# Antibody variants against a CS domain-containing protein

The target is a CS domain-containing protein from Pteriomorphia: MGDEAAKNIVEPAYLCDEKKKDGYVHVIVSAKGLKTSRSLKGMKIIRKAENAVVNSTFDERSMEVTITGLDKGSLKGKCYQLKIKKLPHDIVKDKSYMEVEDDRVVLYLNKKEKESWYPELESGLETEEDEGETENP

The starting antibody Fv has a heavy chain (HC) and a light chain (LC), each numbered sequentially: VH: QVQLQESGAGLVKPSETLSLTCGVAGGSIIGYIWSWIRQPPGKGLEWIGEILYEGEALYNPSLKSRVTISVDTSKSQFSLKLSSVTAADTAVYYCARGKLIDGIIKGFDYWGQGTLVTVSS VL: DIQMTQSPSILSASVGDRVTITCRASQSISSSLAWYQQKPGKAPTLVIYDASTLQSGVPSRFSGTESGTEFTLTISSLQPDDFATYYCQQVYDDLLTFGQGTKLEIK

In silico complex, binder last:
Amino acid sequence: MGDEAAKNIVEPAYLCDEKKKDGYVHVIVSAKGLKTSRSLKGMKIIRKAENAVVNSTFDERSMEVTITGLDKGSLKGKCYQLKIKKLPHDIVKDKSYMEVEDDRVVLYLNKKEKESWYPELESGLETEEDEGETENP
Amino acid sequence: QVQLQESGAGLVKPSETLSLTCGVAGGSIIGYIWSWIRQPPGKGLEWIGEILYEGEALYNPSLKSRVTISVDTSKSQFSLKLSSVTAADTAVYYCARGKLIDGIIKGFDYWGQGTLVTVSS
Amino acid sequence: DIQMTQSPSILSASVGDRVTITCRASQSISSSLAWYQQKPGKAPTLVIYDASTLQSGVPSRFSGTESGTEFTLTISSLQPDDFATYYCQQVYDDLLTFGQGTKLEIK
Repeated sequence: MGDEAAKNIVEPAYLCDEKKKDGYVHVIVSAKGLKTSRSLKGMKIIRKAENAVVNSTFDERSMEVTITGLDKGSLKGKCYQLKIKKLPHDIVKDKSYMEVEDDRVVLYLNKKEKESWYPELESGLETEEDEGETENP
Repeated sequence: QVQLQESGAGLVKPSETLSLTCGVAGGSIIGYIWSWIRQPPGKGLEWIGEILYEGEALYNPSLKSRVTISVDTSKSQFSLKLSSVTAADTAVYYCARGKLIDGIIKGFDYWGQGTLVTVSS
Repeated sequence: DIQMTQSPSILSASVGDRVTITCRASQSISSSLAWYQQKPGKAPTLVIYDASTLQSGVPSRFSGTESGTEFTLTISSLQPDDFATYYCQQVYDDLLTFGQGTKLEIK
């Protein structure tokens, strides 16, 4: 639980593109100070966050990522949250995922329809939404 | 407790293939990353490459066109082949295990004793 | 490629001295840095991982620190067993690279 972290939640800067993986929109979330290491997971080497807990949630038309700094390290006392309650288009939640890198988190949104999100990528992903007060408990 | 032992021919002719095997005793080969490192006489260490216990390898780009690392989990062994050798490939060859803490790679905590391979006519 | 540059190449010191060996990375590697000790005719042995964490069984006179891309190995009171060659290694990138080594010799 992050009572104090929840009180000090900051929305991070982010960028979007469709250039890394076919069929995906990429949400590139800034997290300056995020440190990662090479990690063995199953039969692959991936990057794993060292100084923060990074969680993501995907639904058919929404996403959320939180980056919560550990008690030690460069992100101590930091909590970042990006919540997009209504994406411009549908995604396939079970094929959407996130990866971590130094200083950033990349969310891979699997597009339900092949159509490009180009106009929305330049103006931002957030569509009109419930804000702050309507957040689920 | 884990012990690594290199084996193979100590003399290889130019243009032929250097072939070494690392036996792993006292521990599991599964769940780890295994590496080959070499050291020319009187010189520093050079990482050759690594292999996951089930076959995906990464190689030093300077050697990638000539190197193959493979693993045989049933024999608890992994191997190195370096083709088209020259005198520049004369070195002590070490096998090593990647140190893991929570899956995170920290360096090499177990090394074989090393084996000298000389490339000479 | 991440280049690791050690200094000095050779360090002469006496038993009891405090010695420091430096390793500089060509880019940020976080704390993904290991130090090894190698005696002649022997395999390297891990001394420090995560830039500052002592490997089990290593004497407490060894320590590591980091500042940005600069990493140091310090031996607080040099013992006869410590004369060896020391290597740093980054394990941040998929291409693992070693420093060129520092030979610590008896003065």

All structures and effects described here come from computation, and none has been measured in the laboratory.

(1) The first variant combines HC Leu100→Gly with HC Asp102→Leu, both in CDR-H3, and ranks worse than the starting design. Originally, HC Leu100 rests against target Leu40, and the backbone of HC Asp102 hydrogen-bonds to target Lys48. The variant cannot be placed reliably on the target, so its contacts are unknown. Glycine removes a hydrophobic side chain and may loosen the loop, but either replacement could be responsible.

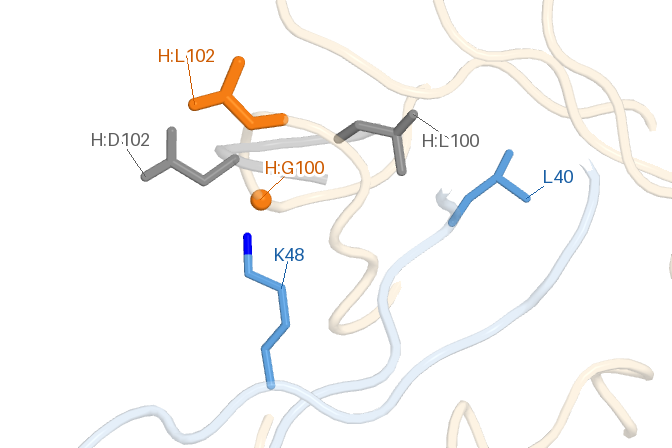
HC Leu100→Gly and HC Asp102→Leu near target Leu40 and Lys48, with old side chains in gray, new ones in orange and target residues in blue. In every panel, a dashed line is a polar contact in that particular model; only those that persist from model to model count as bonds in the text.

(2) Pairing HC Asp102→Tyr with LC Ser30→Leu is predicted to destabilize the complex severely. In the starting design, LC Ser30 of CDR-L1 hydrogen-bonds to target Asp102, which a leucine side chain cannot do. Burying that acidic group without a partner could be costly, as could the bulky tyrosine near target Lys48. No dependable binding geometry emerges to distinguish these possibilities.

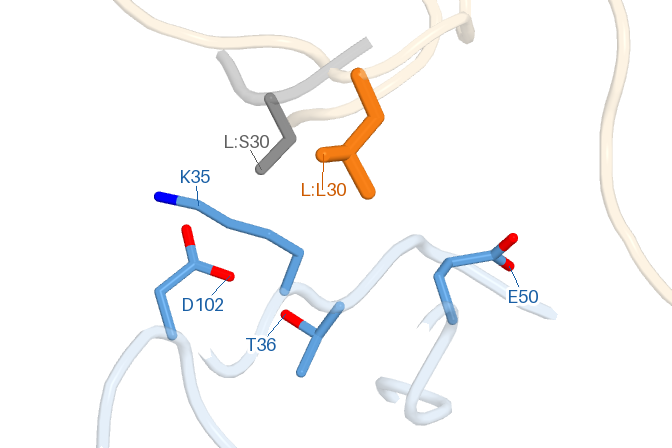
LC Ser30→Leu with target Lys35, Thr36, Glu50 and Asp102.

(3) For HC Leu52→Gly with LC Ser30→Asp, the predicted effect is negative. HC Leu52, in CDR-H2, lies against target Leu40, Met43, Lys44 and Ile45, a largely nonpolar patch that glycine has no side chain to cover. Aspartate at LC position 30 might also repel target Asp102. Both explanations are inferred from the starting structure, since the placement of this variant is uncertain.

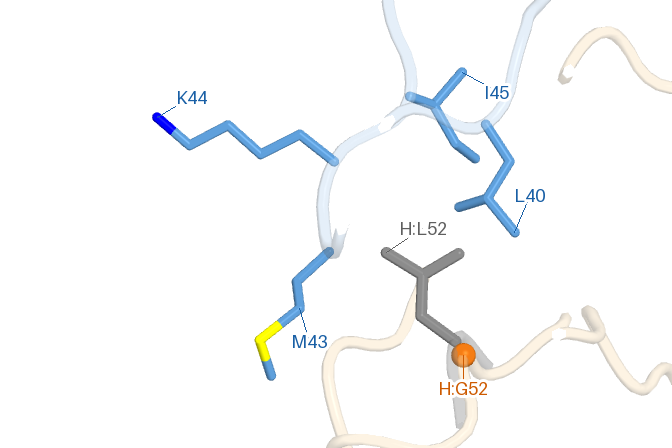
HC Leu52→Gly, superimposed on the earlier design's pose, with target Leu40, Met43, Lys44 and Ile45.

(4) The variant carrying HC Glu54→Val and LC Ser30→Gln ranks about level with the starting design, which remains the best design so far. In CDR-H2, valine contacts target Met43 as glutamate did, although HC Leu52 loses touch with that methionine. Glutamine keeps the hydrogen bond to target Asp102 and adds packing against target Lys35. These changes may be individually minor, or they may offset one another.

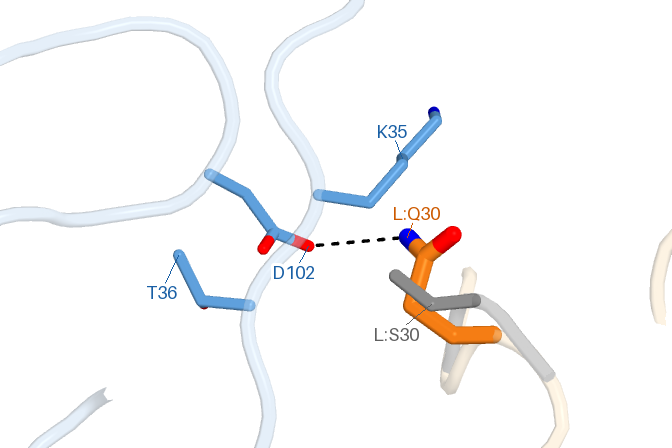
LC Ser30→Gln beside target Lys35, Thr36 and Asp102.

(5) The single replacement LC Ser30→Asn is predicted to stabilize the complex and is carried forward. Asparagine preserves serine's hydrogen bond to target Asp102, lies against target Lys35 and adds a hydrogen bond to the backbone of target Thr36. Glutamine offers the same amide on a longer side chain, yet does not form that backbone bond. The shorter reach of asparagine therefore seems to position the amide well for this site.

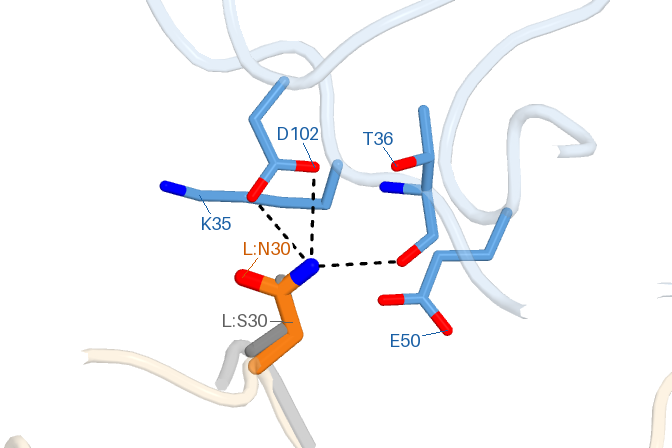
LC Ser30→Asn among target Lys35, Thr36, Glu50 and Asp102.

(6) With LC Asn30→Gly, the design ranks far worse than the best design so far, and asparagine is retained. Glycine makes no lasting contact with the target, giving up the interactions with Lys35, Thr36 and Asp102. Because nothing else is replaced, this is direct evidence that the side chain here matters to the predicted complex. Added loop flexibility may contribute to the penalty.

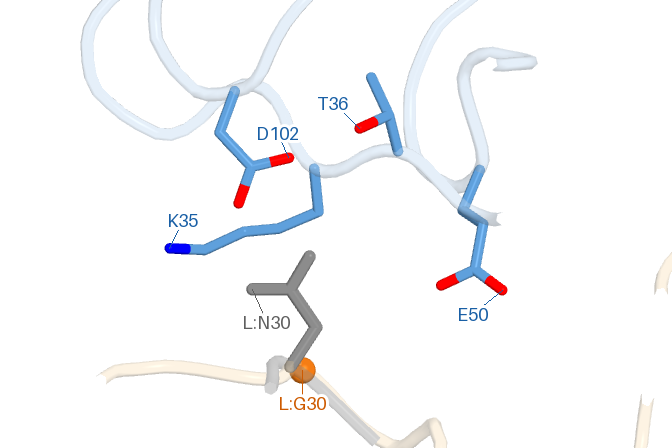
LC Asn30→Gly with target Lys35, Thr36, Glu50 and Asp102.

(7) Introducing HC Asp102→Lys and HC Gly103→His into CDR-H3 has a negative predicted effect. Histidine maintains glycine's main-chain hydrogen bonds to target Ser39 and Leu40. The new lysine, however, only grazes target Lys48, and the backbone bond to it disappears. Repulsion between the lysines is plausible, but it cannot be separated from any cost of replacing the glycine.

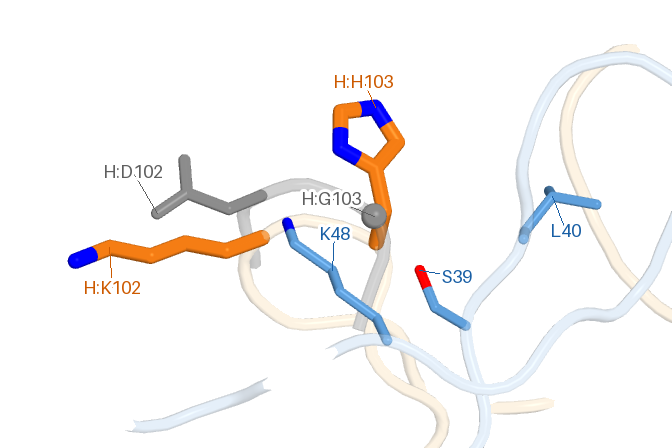
HC Asp102→Lys and HC Gly103→His alongside target Ser39, Leu40 and Lys48.

(8) Together, HC Asp102→Trp and LC Asp93→Glu are predicted to destabilize the complex. The backbone hydrogen bond from HC position 102 to target Lys48 persists, as does that from LC position 93, in CDR-L3, to target Arg38. The contacts thus leave the result unexplained. One possibility is that the negative charge of HC Asp102 is useful near target Lys48 even without a salt bridge.

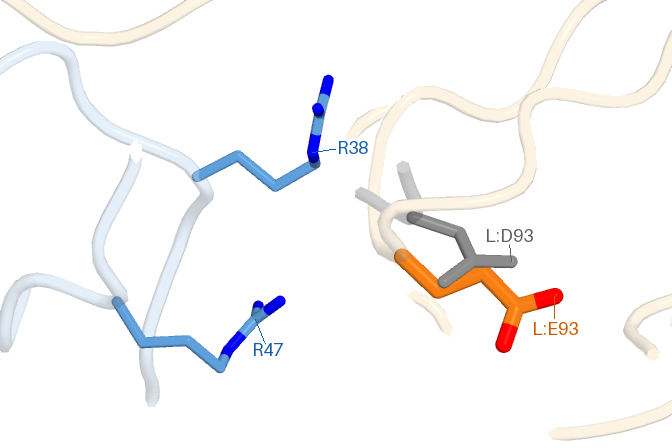
LC Asp93→Glu near target Arg38 and Arg47.

(9) HC Tyr53→Ala, in CDR-H2, leaves the ranking essentially unchanged and is not adopted. In the best design so far the tyrosine leans on target Met43, whereas alanine has no persistent contact with the target. Removing a whole aromatic ring at no evident cost suggests that this contact contributes little.

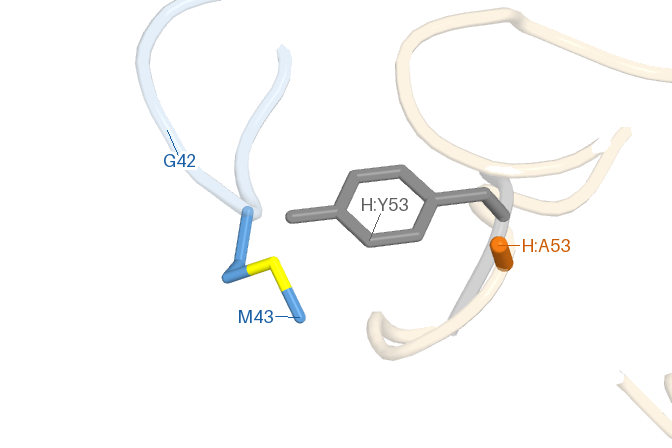
HC Tyr53→Ala beside target Gly42 and Met43.

(10) A variant with HC Gly103→Tyr and LC Asp94→Glu ranks worse. Tyrosine keeps the main-chain bonds to target Ser39 and Leu40 and adds packing against the leucine. However, HC Ile33 and HC Leu100 lose their contacts with that leucine, and HC Asp102 loses its bond to target Lys48, as though the ring displaces its neighbors. In CDR-L3, the salt bridge from LC Asp94 to target Arg38 dwindles to a marginal contact, although glutamate has the same charge. Either disruption could account for the outcome.

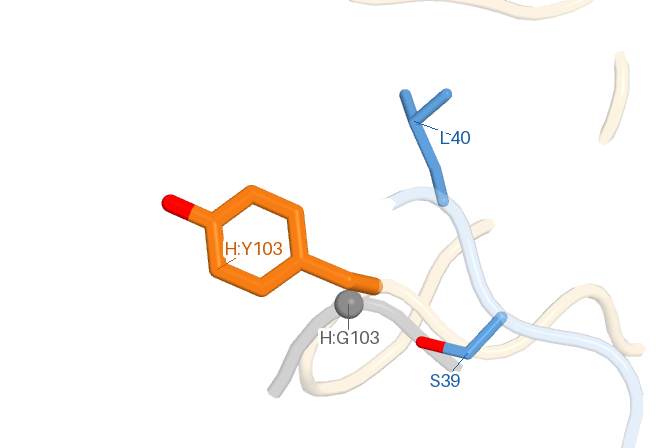
HC Gly103→Tyr with target Ser39 and Leu40.

(11) The predicted effect of HC Glu54→Ala with HC Ile104→Val is positive, and both join LC Asn30 in the best design so far. Alanine still contacts target Met43, so that contact needs no carboxylate. In CDR-H3, isoleucine's packing against target Lys48 gives way to light contacts between valine and target Ser37, Arg38, Ser39, Lys48 and Glu50. HC Ile105 gains packing against target Ser39, while HC Gly103 loses its hydrogen bond to that serine. Smaller side chains may let the loops settle more comfortably, but the contacts give no clear explanation, and neither replacement can be credited alone.

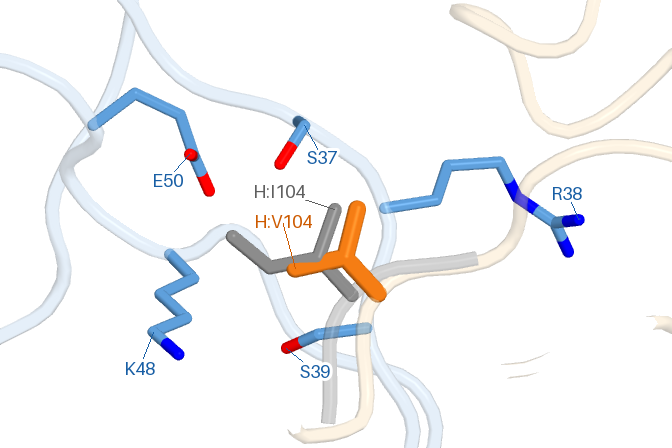
HC Ile104→Val among target Ser37, Arg38, Ser39, Lys48 and Glu50.

(12) LC Ile29→Val and LC Ser32→Asn, both in CDR-L1, have a neutral predicted effect and are not kept. Neither residue at LC position 29 engages the target consistently. Asparagine turns serine's faint contact with target Ser37 into a hydrogen bond, but the backbone bond from LC Asp93 to target Arg38 is lost, possibly canceling the gain.

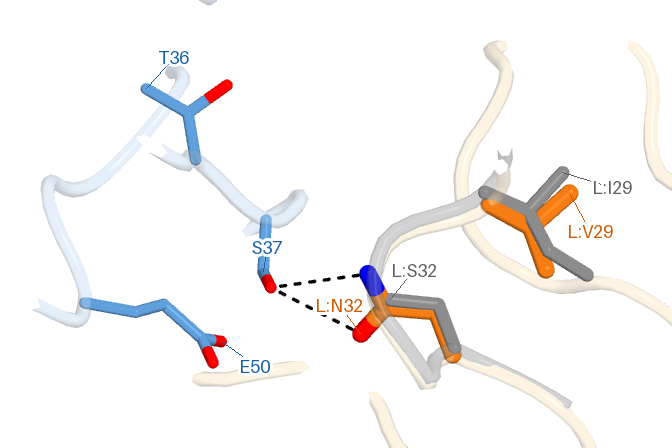
LC Ile29→Val and LC Ser32→Asn near target Thr36, Ser37 and Glu50.

(13) Combining HC Leu52→Thr with LC Asp93→Ser is predicted neither to stabilize nor to destabilize the complex appreciably, so the best design so far stands. Threonine keeps leucine's contacts with target Leu40 and Ile45 and exchanges the one with Lys44 for a hydrogen bond to the Met43 backbone. Nearby, HC Glu50 gains packing against target Ile45, and HC Tyr53 against target Leu40. A smaller residue thus appears acceptable if the patch stays covered. Serine preserves the bond to target Arg38, as is reasonable for an interaction made by the main chain.

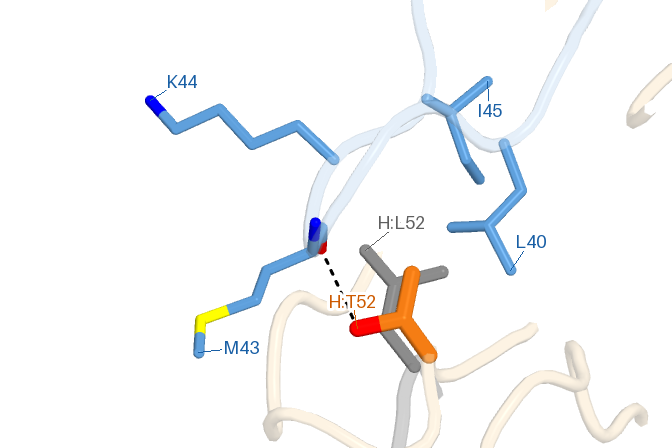
HC Leu52→Thr with target Leu40, Met43, Lys44 and Ile45.

(14) On its own, LC Ser32→Asn ranks about the same as the best design so far and is set aside. The hydrogen bond to target Ser37 again appears, and the bond between LC Asp93 and target Arg38 again disappears. The exchange seen in variant 12 can therefore be attributed to the asparagine. It illustrates why a new hydrogen bond must be weighed against changes elsewhere in the interface.

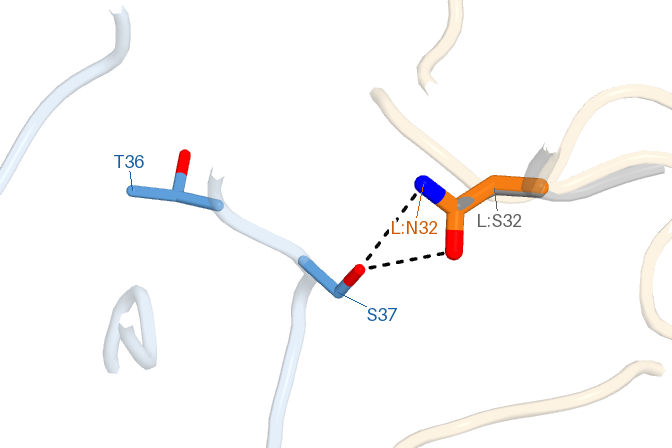
LC Ser32→Asn beside target Thr36 and Ser37.

(15) HC Ala57→Thr makes no appreciable difference to the ranking, and alanine stays. Although the position belongs to CDR-H2, neither side chain is in sustained contact with the target, so the added hydroxyl and methyl groups presumably find no partner there.

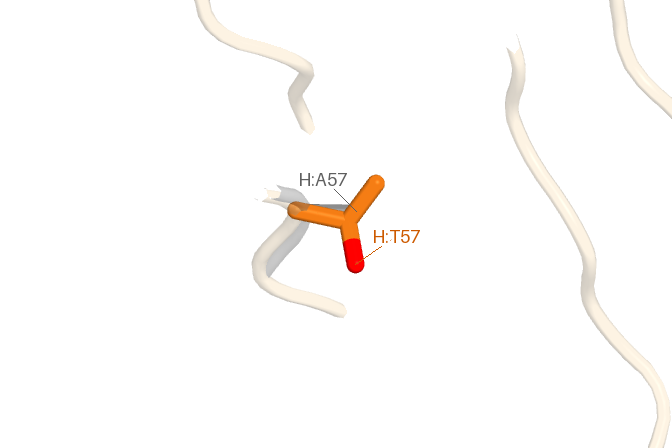
HC Ala57→Thr, with no target residue near enough to be drawn.

(16) For HC Tyr32→Asn, in CDR-H1, the predicted effect is negligible, and the replacement is not taken up. Tyrosine only brushes target Leu40, and asparagine makes no stable contact. The position appears peripheral, with little to lose when the ring is removed.

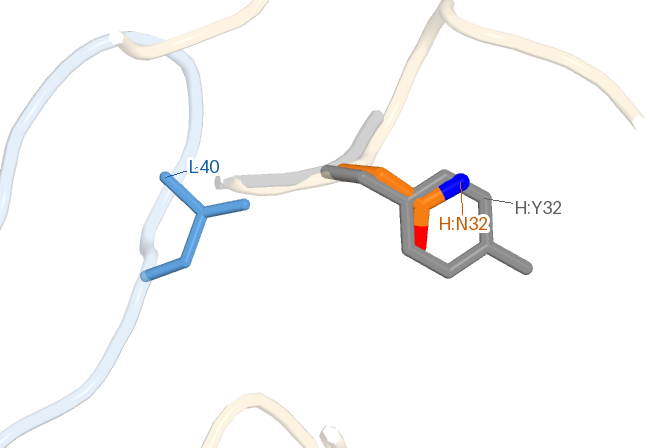
HC Tyr32→Asn near target Leu40.

The best design overall is variant 11, which carries LC Ser30→Asn, HC Glu54→Ala and HC Ile104→Val. It ranks far better than the starting design, and its interface is predicted with moderate confidence.

Its sequence is: VH: QVQLQESGAGLVKPSETLSLTCGVAGGSIIGYIWSWIRQPPGKGLEWIGEILYAGEALYNPSLKSRVTISVDTSKSQFSLKLSSVTAADTAVYYCARGKLIDGVIKGFDYWGQGTLVTVSS VL: DIQMTQSPSILSASVGDRVTITCRASQSINSSLAWYQQKPGKAPTLVIYDASTLQSGVPSRFSGTESGTEFTLTISSLQPDDFATYYCQQVYDDLLTFGQGTKLEIK

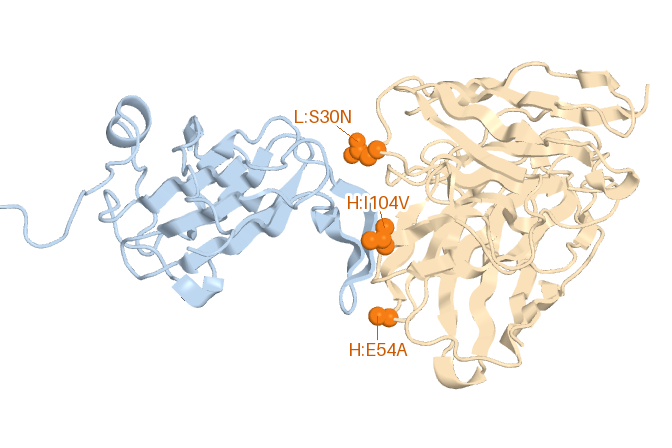
The whole final complex, with the target in pale blue, the binder in pale orange and side chains that differ from the start as orange spheres.

Against this target, the predictions most clearly favor asparagine at LC position 30, where a short amide can reach target Lys35, Thr36 and Asp102. They also favor HC Ala54 and HC Val104, smaller residues whose benefit is seen only as a pair. The target's hydrophobic patch around Leu40 and Ile45 is covered by HC Ile33, Leu52 and Leu100, and appears to need side chains with some nonpolar surface, threonine being tolerated at HC position 52.

In the preferred model, HC Gly103 and Ile105 pair backbone to backbone with target Leu40 and Arg38, respectively. Acidic HC Glu50 and LC Asp94 form salt bridges with target Arg38, and aromatic LC Tyr92 engages target Arg47 and Asp102. None of these binder residues is varied alone, so their importance is inferred mainly from the structure.

The predictions disfavor glycine at LC position 30. On the weaker evidence of paired replacements, they also argue against leucine or aspartate there, glycine at HC position 52 or 100, bulky residues at HC position 103, lengthening LC Asp94 and giving up HC Asp102. The replacements tried at HC positions 32, 53 and 57 and LC positions 29 and 32 are tolerated but bring no predicted gain.